How does a small protein grip a helical surface where oily and aromatic side chains lie among charged ones? It has to cover the nonpolar groups without stranding a charge away from water or a partner. The target here is a MerR family transcriptional regulator from Eubacteriales, and the binder is a 71-residue minibinder.

Target sequence: MLYTVGEMAKVLGIPASTLRYYDKEGLLPFVERSSGGIRMFTDKDYEWLKVIECLKRSGLSIKDIKTFISERLALSKPKILVKHQIHDHRMAERL

Starting binder: NIKDAIKELEEISKRGAGLYNDKREEIKRNTEGYSEEEKRRIMAEGLAGFDEFRKLAKELLKLLDRKLAAQ

Co-folded model of the target and the binder:
């Protein structure tokens, strides 16, 4: 299931600007972009956003969450670069 | 509070297993007729994000457990 940022915001009951901010800060490591650059959210991103909201309610700052994610993902590269590396590899082989 | 966050994160992790299975079945359907090599590669790439999700969720549980112990 694919959602635009507006559709995901509606499902979660939070502003679309908040979702864009989370993505900009590196809190949404699984969000992908279409060939036209449009953010594409999935059910995995929905569940991850619920994790983010849960952590905020427990008192973690955005900075704490960002640091946690960046330290633990092999994807310390910018999110776009990591996605492009994966897709470029597939494109070079078949697509 | 932290206890409630831990419980909620555990429930989210359980739902994540369902999402993994759903994605696996989706990829199986969408790769009917592909070569076995292409099927394996697409499956590995399509499920990699779910593996990263599960790893992050487990590490977050460890973080929250440490914060709870520090209270």
């Amino acid at each position: 299931m694919l959602y635009t940022v507006g559709e995901m915001a509606k499902v979660l009951g939070i502003p679309a600007s908040t979702l864009r901010y989370y993505d900009k800060e590196g809190l949404l490591p699984f969000v992908e972009r279409s060939s036209g650059g449009i953010r594409m959210f999935t059910d995995k991103d929905y569940e991850w956003l619920k994790v983010i909201e849960c952590l905020k309610r427990s008192g973690l700052s955005i900075k704490d969450i960002k640091t946690f994610i960046s330290e633990r993902l092999a994807l310390s590269k910018p999110k776009i670069l990591v996605k492009h590396q994966i897709h470029d590899h597939r494109m070079a082989e078949r697509l | 509070n932290i206890k409630d966050a831990i419980k909620e994160l555990e429930e989210i992790s359980k739902r994540g297993a369902g999402l993994y299975n759903d994605k696996r079945e989706e990829i199986k359907r969408n790769t009917e007729g592909y070569s076995e090599e292409e099927k394996r590669r697409i499956m590995a790439e399509g499920l990699a994000g779910f593996d990263e999700f599960r790893k992050l969720a487990k590490e977050l549980l460890k973080l929250l457990d440490r914060k709870l112990a520090a209270q």

Every structure and outcome here is computed by a predictive model, not measured in an experiment. Each step edits the incumbent, the best binder so far, and its edits carry forward only if the variant takes its place. Residues belong to the binder unless marked as the target's.

## Step 1

Q: What does L19F+L60Y do?

A: Computed binding goes down sharply. In the incumbent, L19 on helix 1 touches target D43, and L60 on helix 3 nestles against target W48, L55 and F68. The larger rings may fit poorly, but the variant has no reliable pose to confirm this.

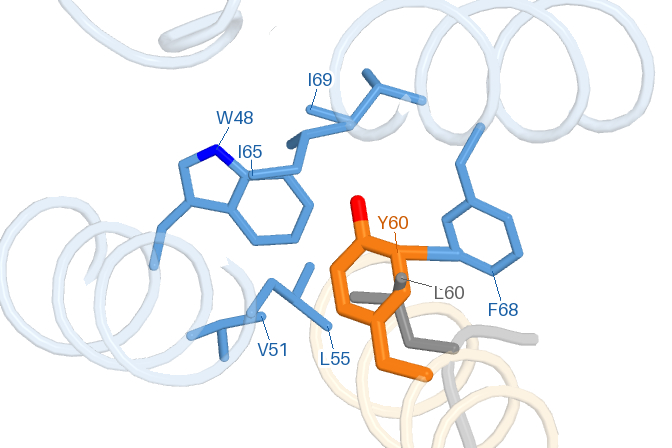
L60Y near target W48, L55 and F68, with the old side chain gray, the new one orange and target residues blue. Only one of the repeated predictions is pictured each time, with dashes for its possible hydrogen bonds; some don't hold up in repeat predictions, and the text doesn't count them.

## Step 2

Q: How does E8F+E59N fare?

A: The calculation strongly disfavors it. E8 on helix 1 forms a salt bridge with target R57, which phenylalanine cannot do, while E59 on helix 3 lies against target F68 and R72. Removing acids beside two arginines plausibly hurts, though the new placement is uncertain.

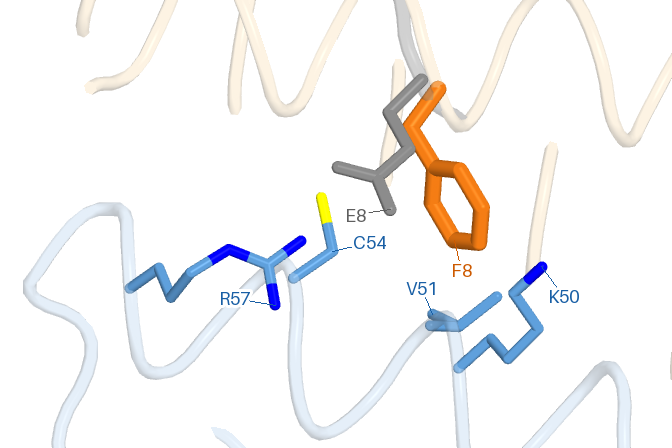
E8F laid onto the incumbent's pose, near target C54 and R57.

## Step 3

Q: What follows from L9Y+E52W?

A: By the model, this variant is far less likely to bind. L9 on helix 1 meets target V51, and E52 on helix 3 meets target F30 and L73. Added bulk may crowd either spot, but no dependable structure emerges.

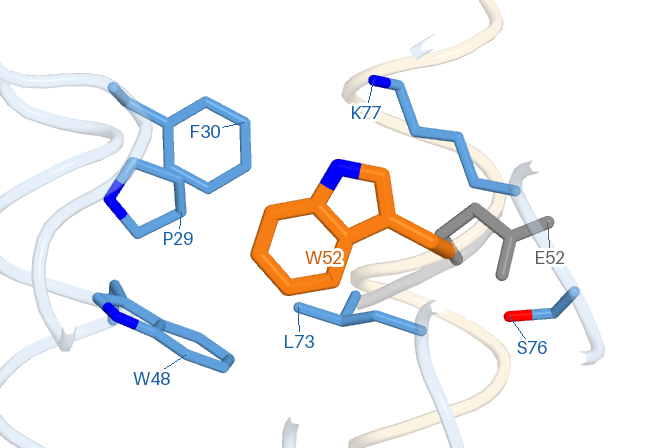
E52W beside target F30, W48 and L73.

## Step 4

Q: What is the effect of L9I+L64I?

A: Computed binding goes down. L9 touches target V51, and L64 on helix 3 touches target L55. Isoleucine is just as oily but branches nearer the backbone, so shape may matter. The model cannot place this variant with confidence.

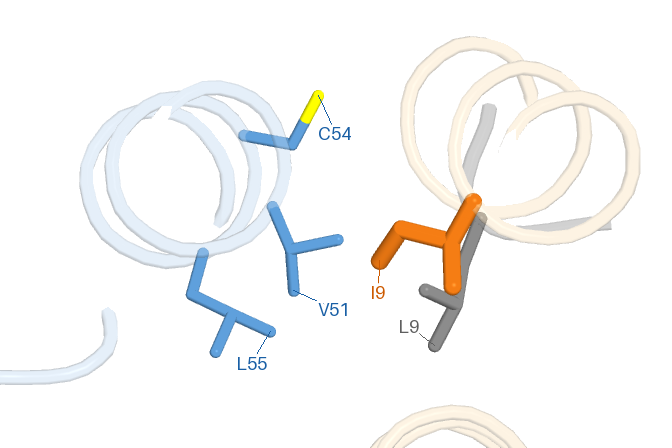
L9I near target V51, C54 and L55.

## Step 5

Q: How does A5N+K55Y compare?

A: It is strongly favored by the calculation and becomes the incumbent. On helix 1, A5 only grazes target C54 and S58, whereas N5 rests on the cysteine and hydrogen-bonds to the serine. On helix 3, K55 has no lasting contact, but Y55 lies against target R72, replacing a positive charge with a ring suited to arginine.

The binder also shifts: the backbone of loop residue A48 gains a hydrogen bond to target K44, and E8 leaves target C54. Either edit, or both, could drive the gain.

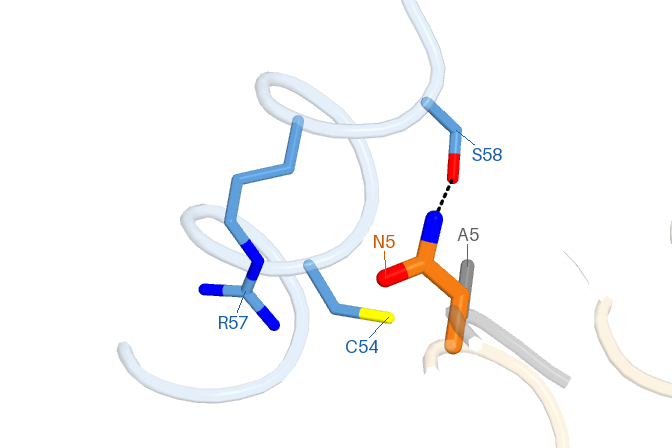
A5N beside target C54, R57 and S58.

## Step 6

Q: What happens with E8Q+I12E?

A: Computed binding falls steeply, leaving no trustworthy pose. Q8 lacks the charge that pairs with target R57. I12 on helix 1 covers target E47, K50 and V51, so a glutamate there probably sits badly beside a valine and another acid.

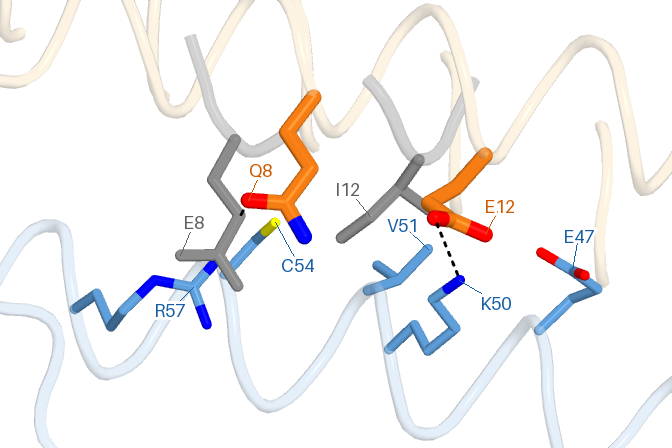
E8Q+I12E with target E47, K50, V51 and R57.

## Step 7

Q: Where does N5Y+L19K rank?

A: The model rates it much less likely to bind. It gives up the small amide that bonds to target S58 and the leucine against target D43. Lysine could in principle pair with that aspartate, but the pose is too uncertain to tell.

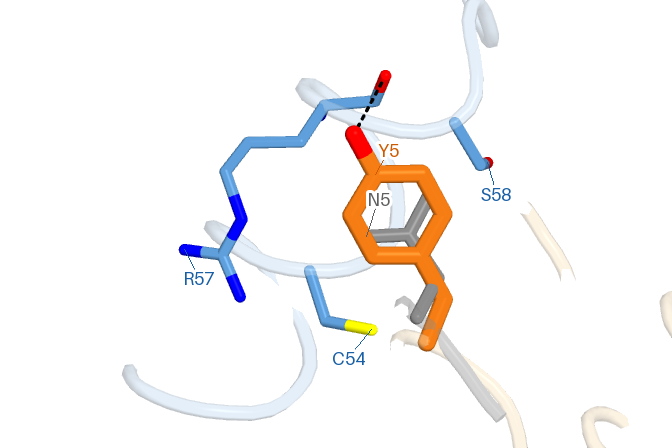
N5Y near target C54, R57 and S58.

## Step 8

Q: What does E59V+L60E do?

A: It is heavily disfavored by the calculation, with no settled pose. Valine cannot keep the salt bridge that E59 now makes with target R72. E60 would put a charge against nonpolar target L55 and F68, where shedding water is likely costly.

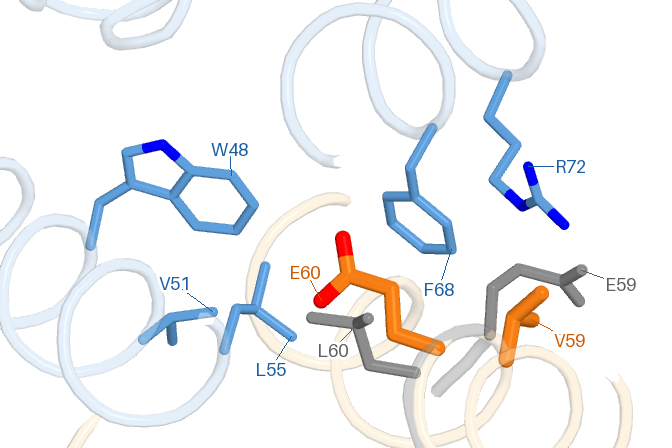
E59V+L60E laid onto the incumbent's pose, near target L55, F68 and R72.

## Step 9

Q: How does F50L+E59A fare?

A: Computed binding drops a long way. L50 on helix 3 still meets target K44, as F50 does. A59 keeps contact with target F68 but loses target R72, salt bridge included, which is a plausible cause. The binder also moves, breaking the A48 hydrogen bond and bringing R15 near the like charge of target K50.

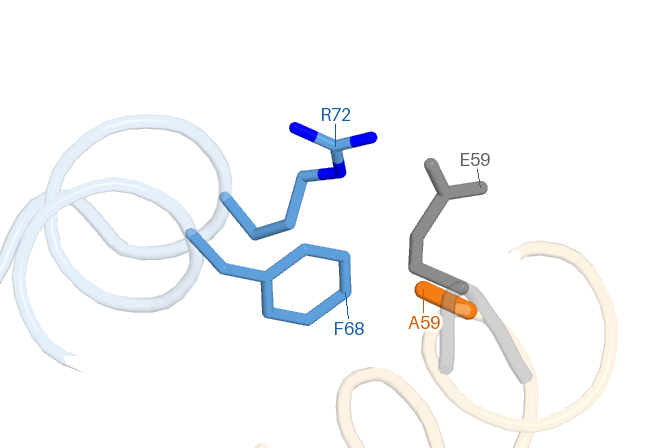
E59A near target F68 and R72, with the old binder laid onto the new pose.

## Step 10

Q: What follows from A48E+L56V?

A: The calculation disfavors it. E48 keeps the bond to target K44, which uses only the backbone. L56 on helix 3 reaches target W48, F68, R72 and L73, but the shorter valine misses the last two. In the shifted pose, L9 and I12 also leave target V51. The lost packing seems to outweigh a new salt bridge from E8 to target K50.

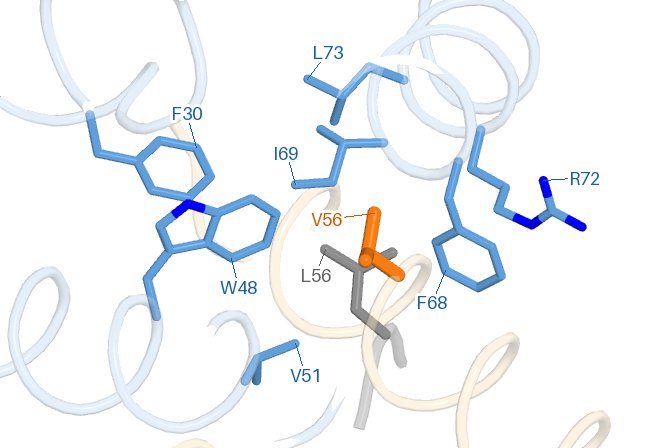
L56V among target W48, F68, R72 and L73.

## Step 11

Q: What is the effect of I12Y+L60W?

A: Binding becomes far less likely, by the model. Y12 keeps target K50 and V51 but loses target E47. W60 extends beyond leucine's partners to target W48, V51, I65 and I69, and the binder repositions. The contacts alone do not explain so large a drop.

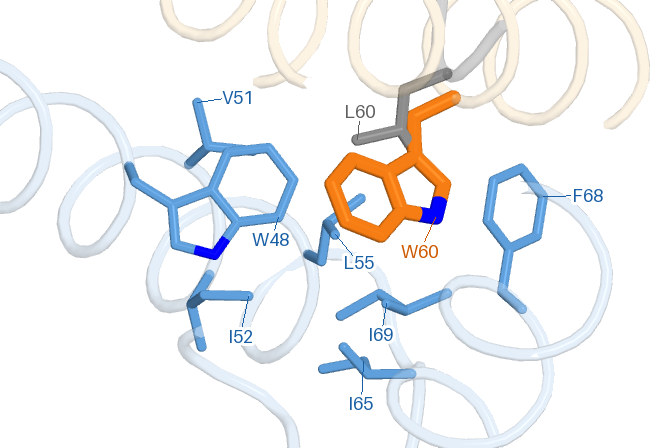
L60W among target W48, L55, I65, F68 and I69.

## Step 12

Q: How does R15E+E52D compare?

A: Computed binding goes down greatly. R15 on helix 1 forms a salt bridge with target E47; E15 instead sets acid beside acid, although it pairs with target K50. D52 retains target F30 and L73, while the A48 hydrogen bond disappears. Repulsion is a reasonable suspect, but neither edit is tested alone.

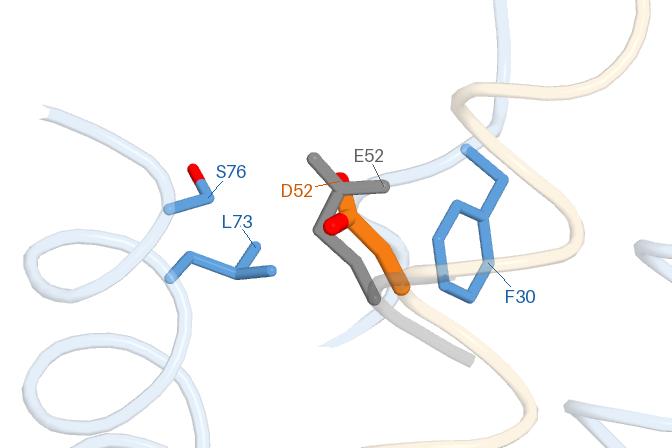
E52D near target F30 and L73, with the old binder laid onto the new pose.

## Step 13

Q: What happens with N1S+L60F?

A: Computed binding goes up, and both edits join the incumbent. Position 1, at the chain's tip, has no stable target contact either way. F60 keeps target L55 and F68 and adds target W48 and I69, suggesting that its ring suits this nonpolar pocket. Elsewhere, E8, L64 and K67 regain target C54, L55 and L60, respectively.

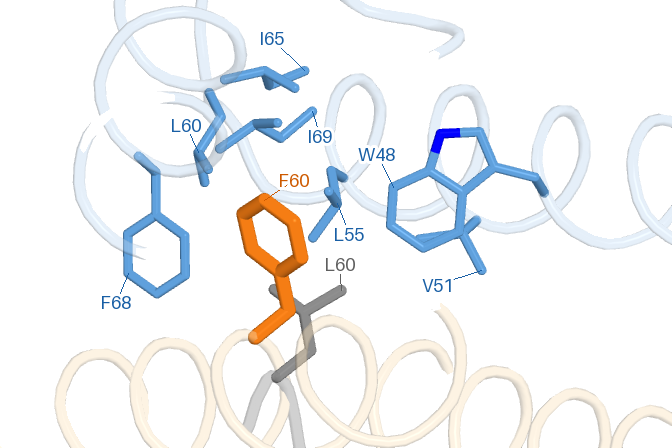
L60F among target W48, L55, F68 and I69.

## Step 14

Q: Where does E52W+E59Y rank?

A: It is strongly disfavored by the calculation. W52 keeps target F30 but trades target L73 for target P29 and W48. Y59 touches target F68 but forfeits the bridge to target R72. As the binder shifts, Y55 also leaves that arginine and the A48 hydrogen bond breaks, losses that the new contacts apparently cannot repay.

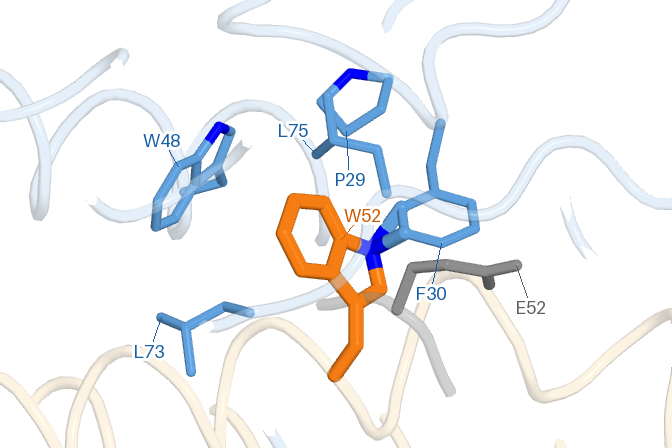
E52W beside target P29, F30, W48 and L73.

## Step 15

Q: What does I2L+R54S do?

A: The model finds it more likely to bind, making it the incumbent. On helix 1, I2 has no persistent contact and L2 merely brushes target S58. Position 54 on helix 3 has no steady partner before or after. F60 gains target L60 as K67 loses it, and L64 reaches target S58. The benefit may be indirect, as the edited residues' contacts do not explain it.

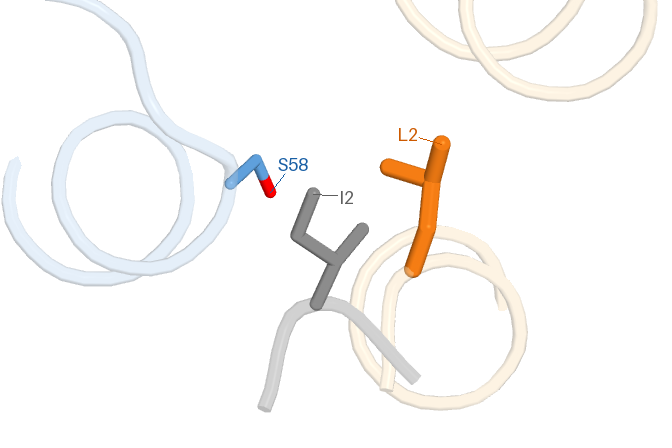
I2L near target S58.

## Step 16

Q: How does I12W+L56W fare?

A: Computed binding goes down sharply. W56 keeps leucine's partners, target W48, I69, R72 and L73, but W12 loses target K50 and V51 and only skims target E47. L19 also parts from target D43, and A48 and F50 from target K44, perhaps because the added bulk pries that edge open.

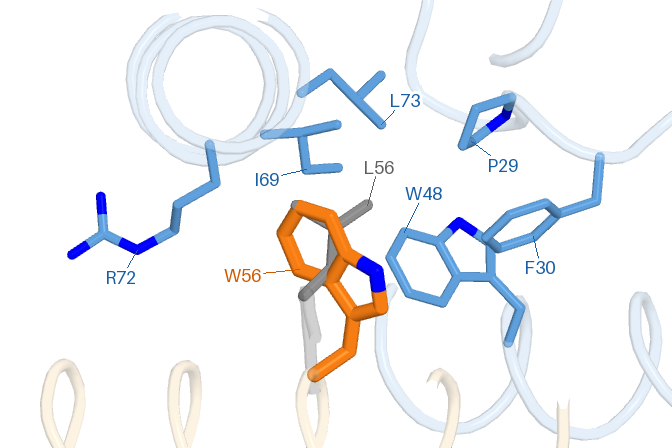
L56W among target W48, I69, R72 and L73.

## The design and its target

The best design carries A5N+K55Y, N1S+L60F and I2L+R54S, and its computed binding is far above that of the start.

Final binder: SLKDNIKELEEISKRGAGLYNDKREEIKRNTEGYSEEEKRRIMAEGLAGFDEFSYLAKEFLKLLDRKLAAQ

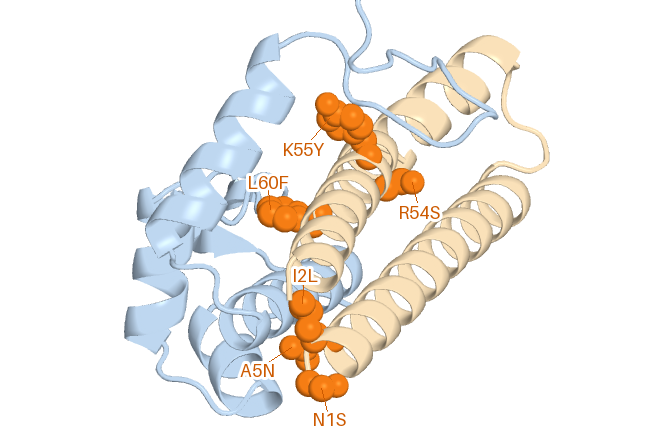
The final complex, with the target pale blue, the binder pale orange and side chains that differ from the start as orange spheres.

The predictions favor a nonpolar core: L9 and I12 over target V51, F53, L56 and F60 around target W48, and L64 against target L55. At position 60, phenylalanine appears in a favored variant, while tyrosine, tryptophan and glutamate appear only in disfavored ones.

Around that core, they favor matched partners: the N5 amide with target S58, acidic E8 with target R57, basic R15 with target E47, and acidic E59 plus aromatic Y55 with target R72. The A48 backbone holds target K44.

Because the edits come in pairs, preferences at single positions remain inferences. With that caution, the predictions argue against removing the salt bridges, putting charge into the core, shortening L56, or placing large rings at positions 12 and 52.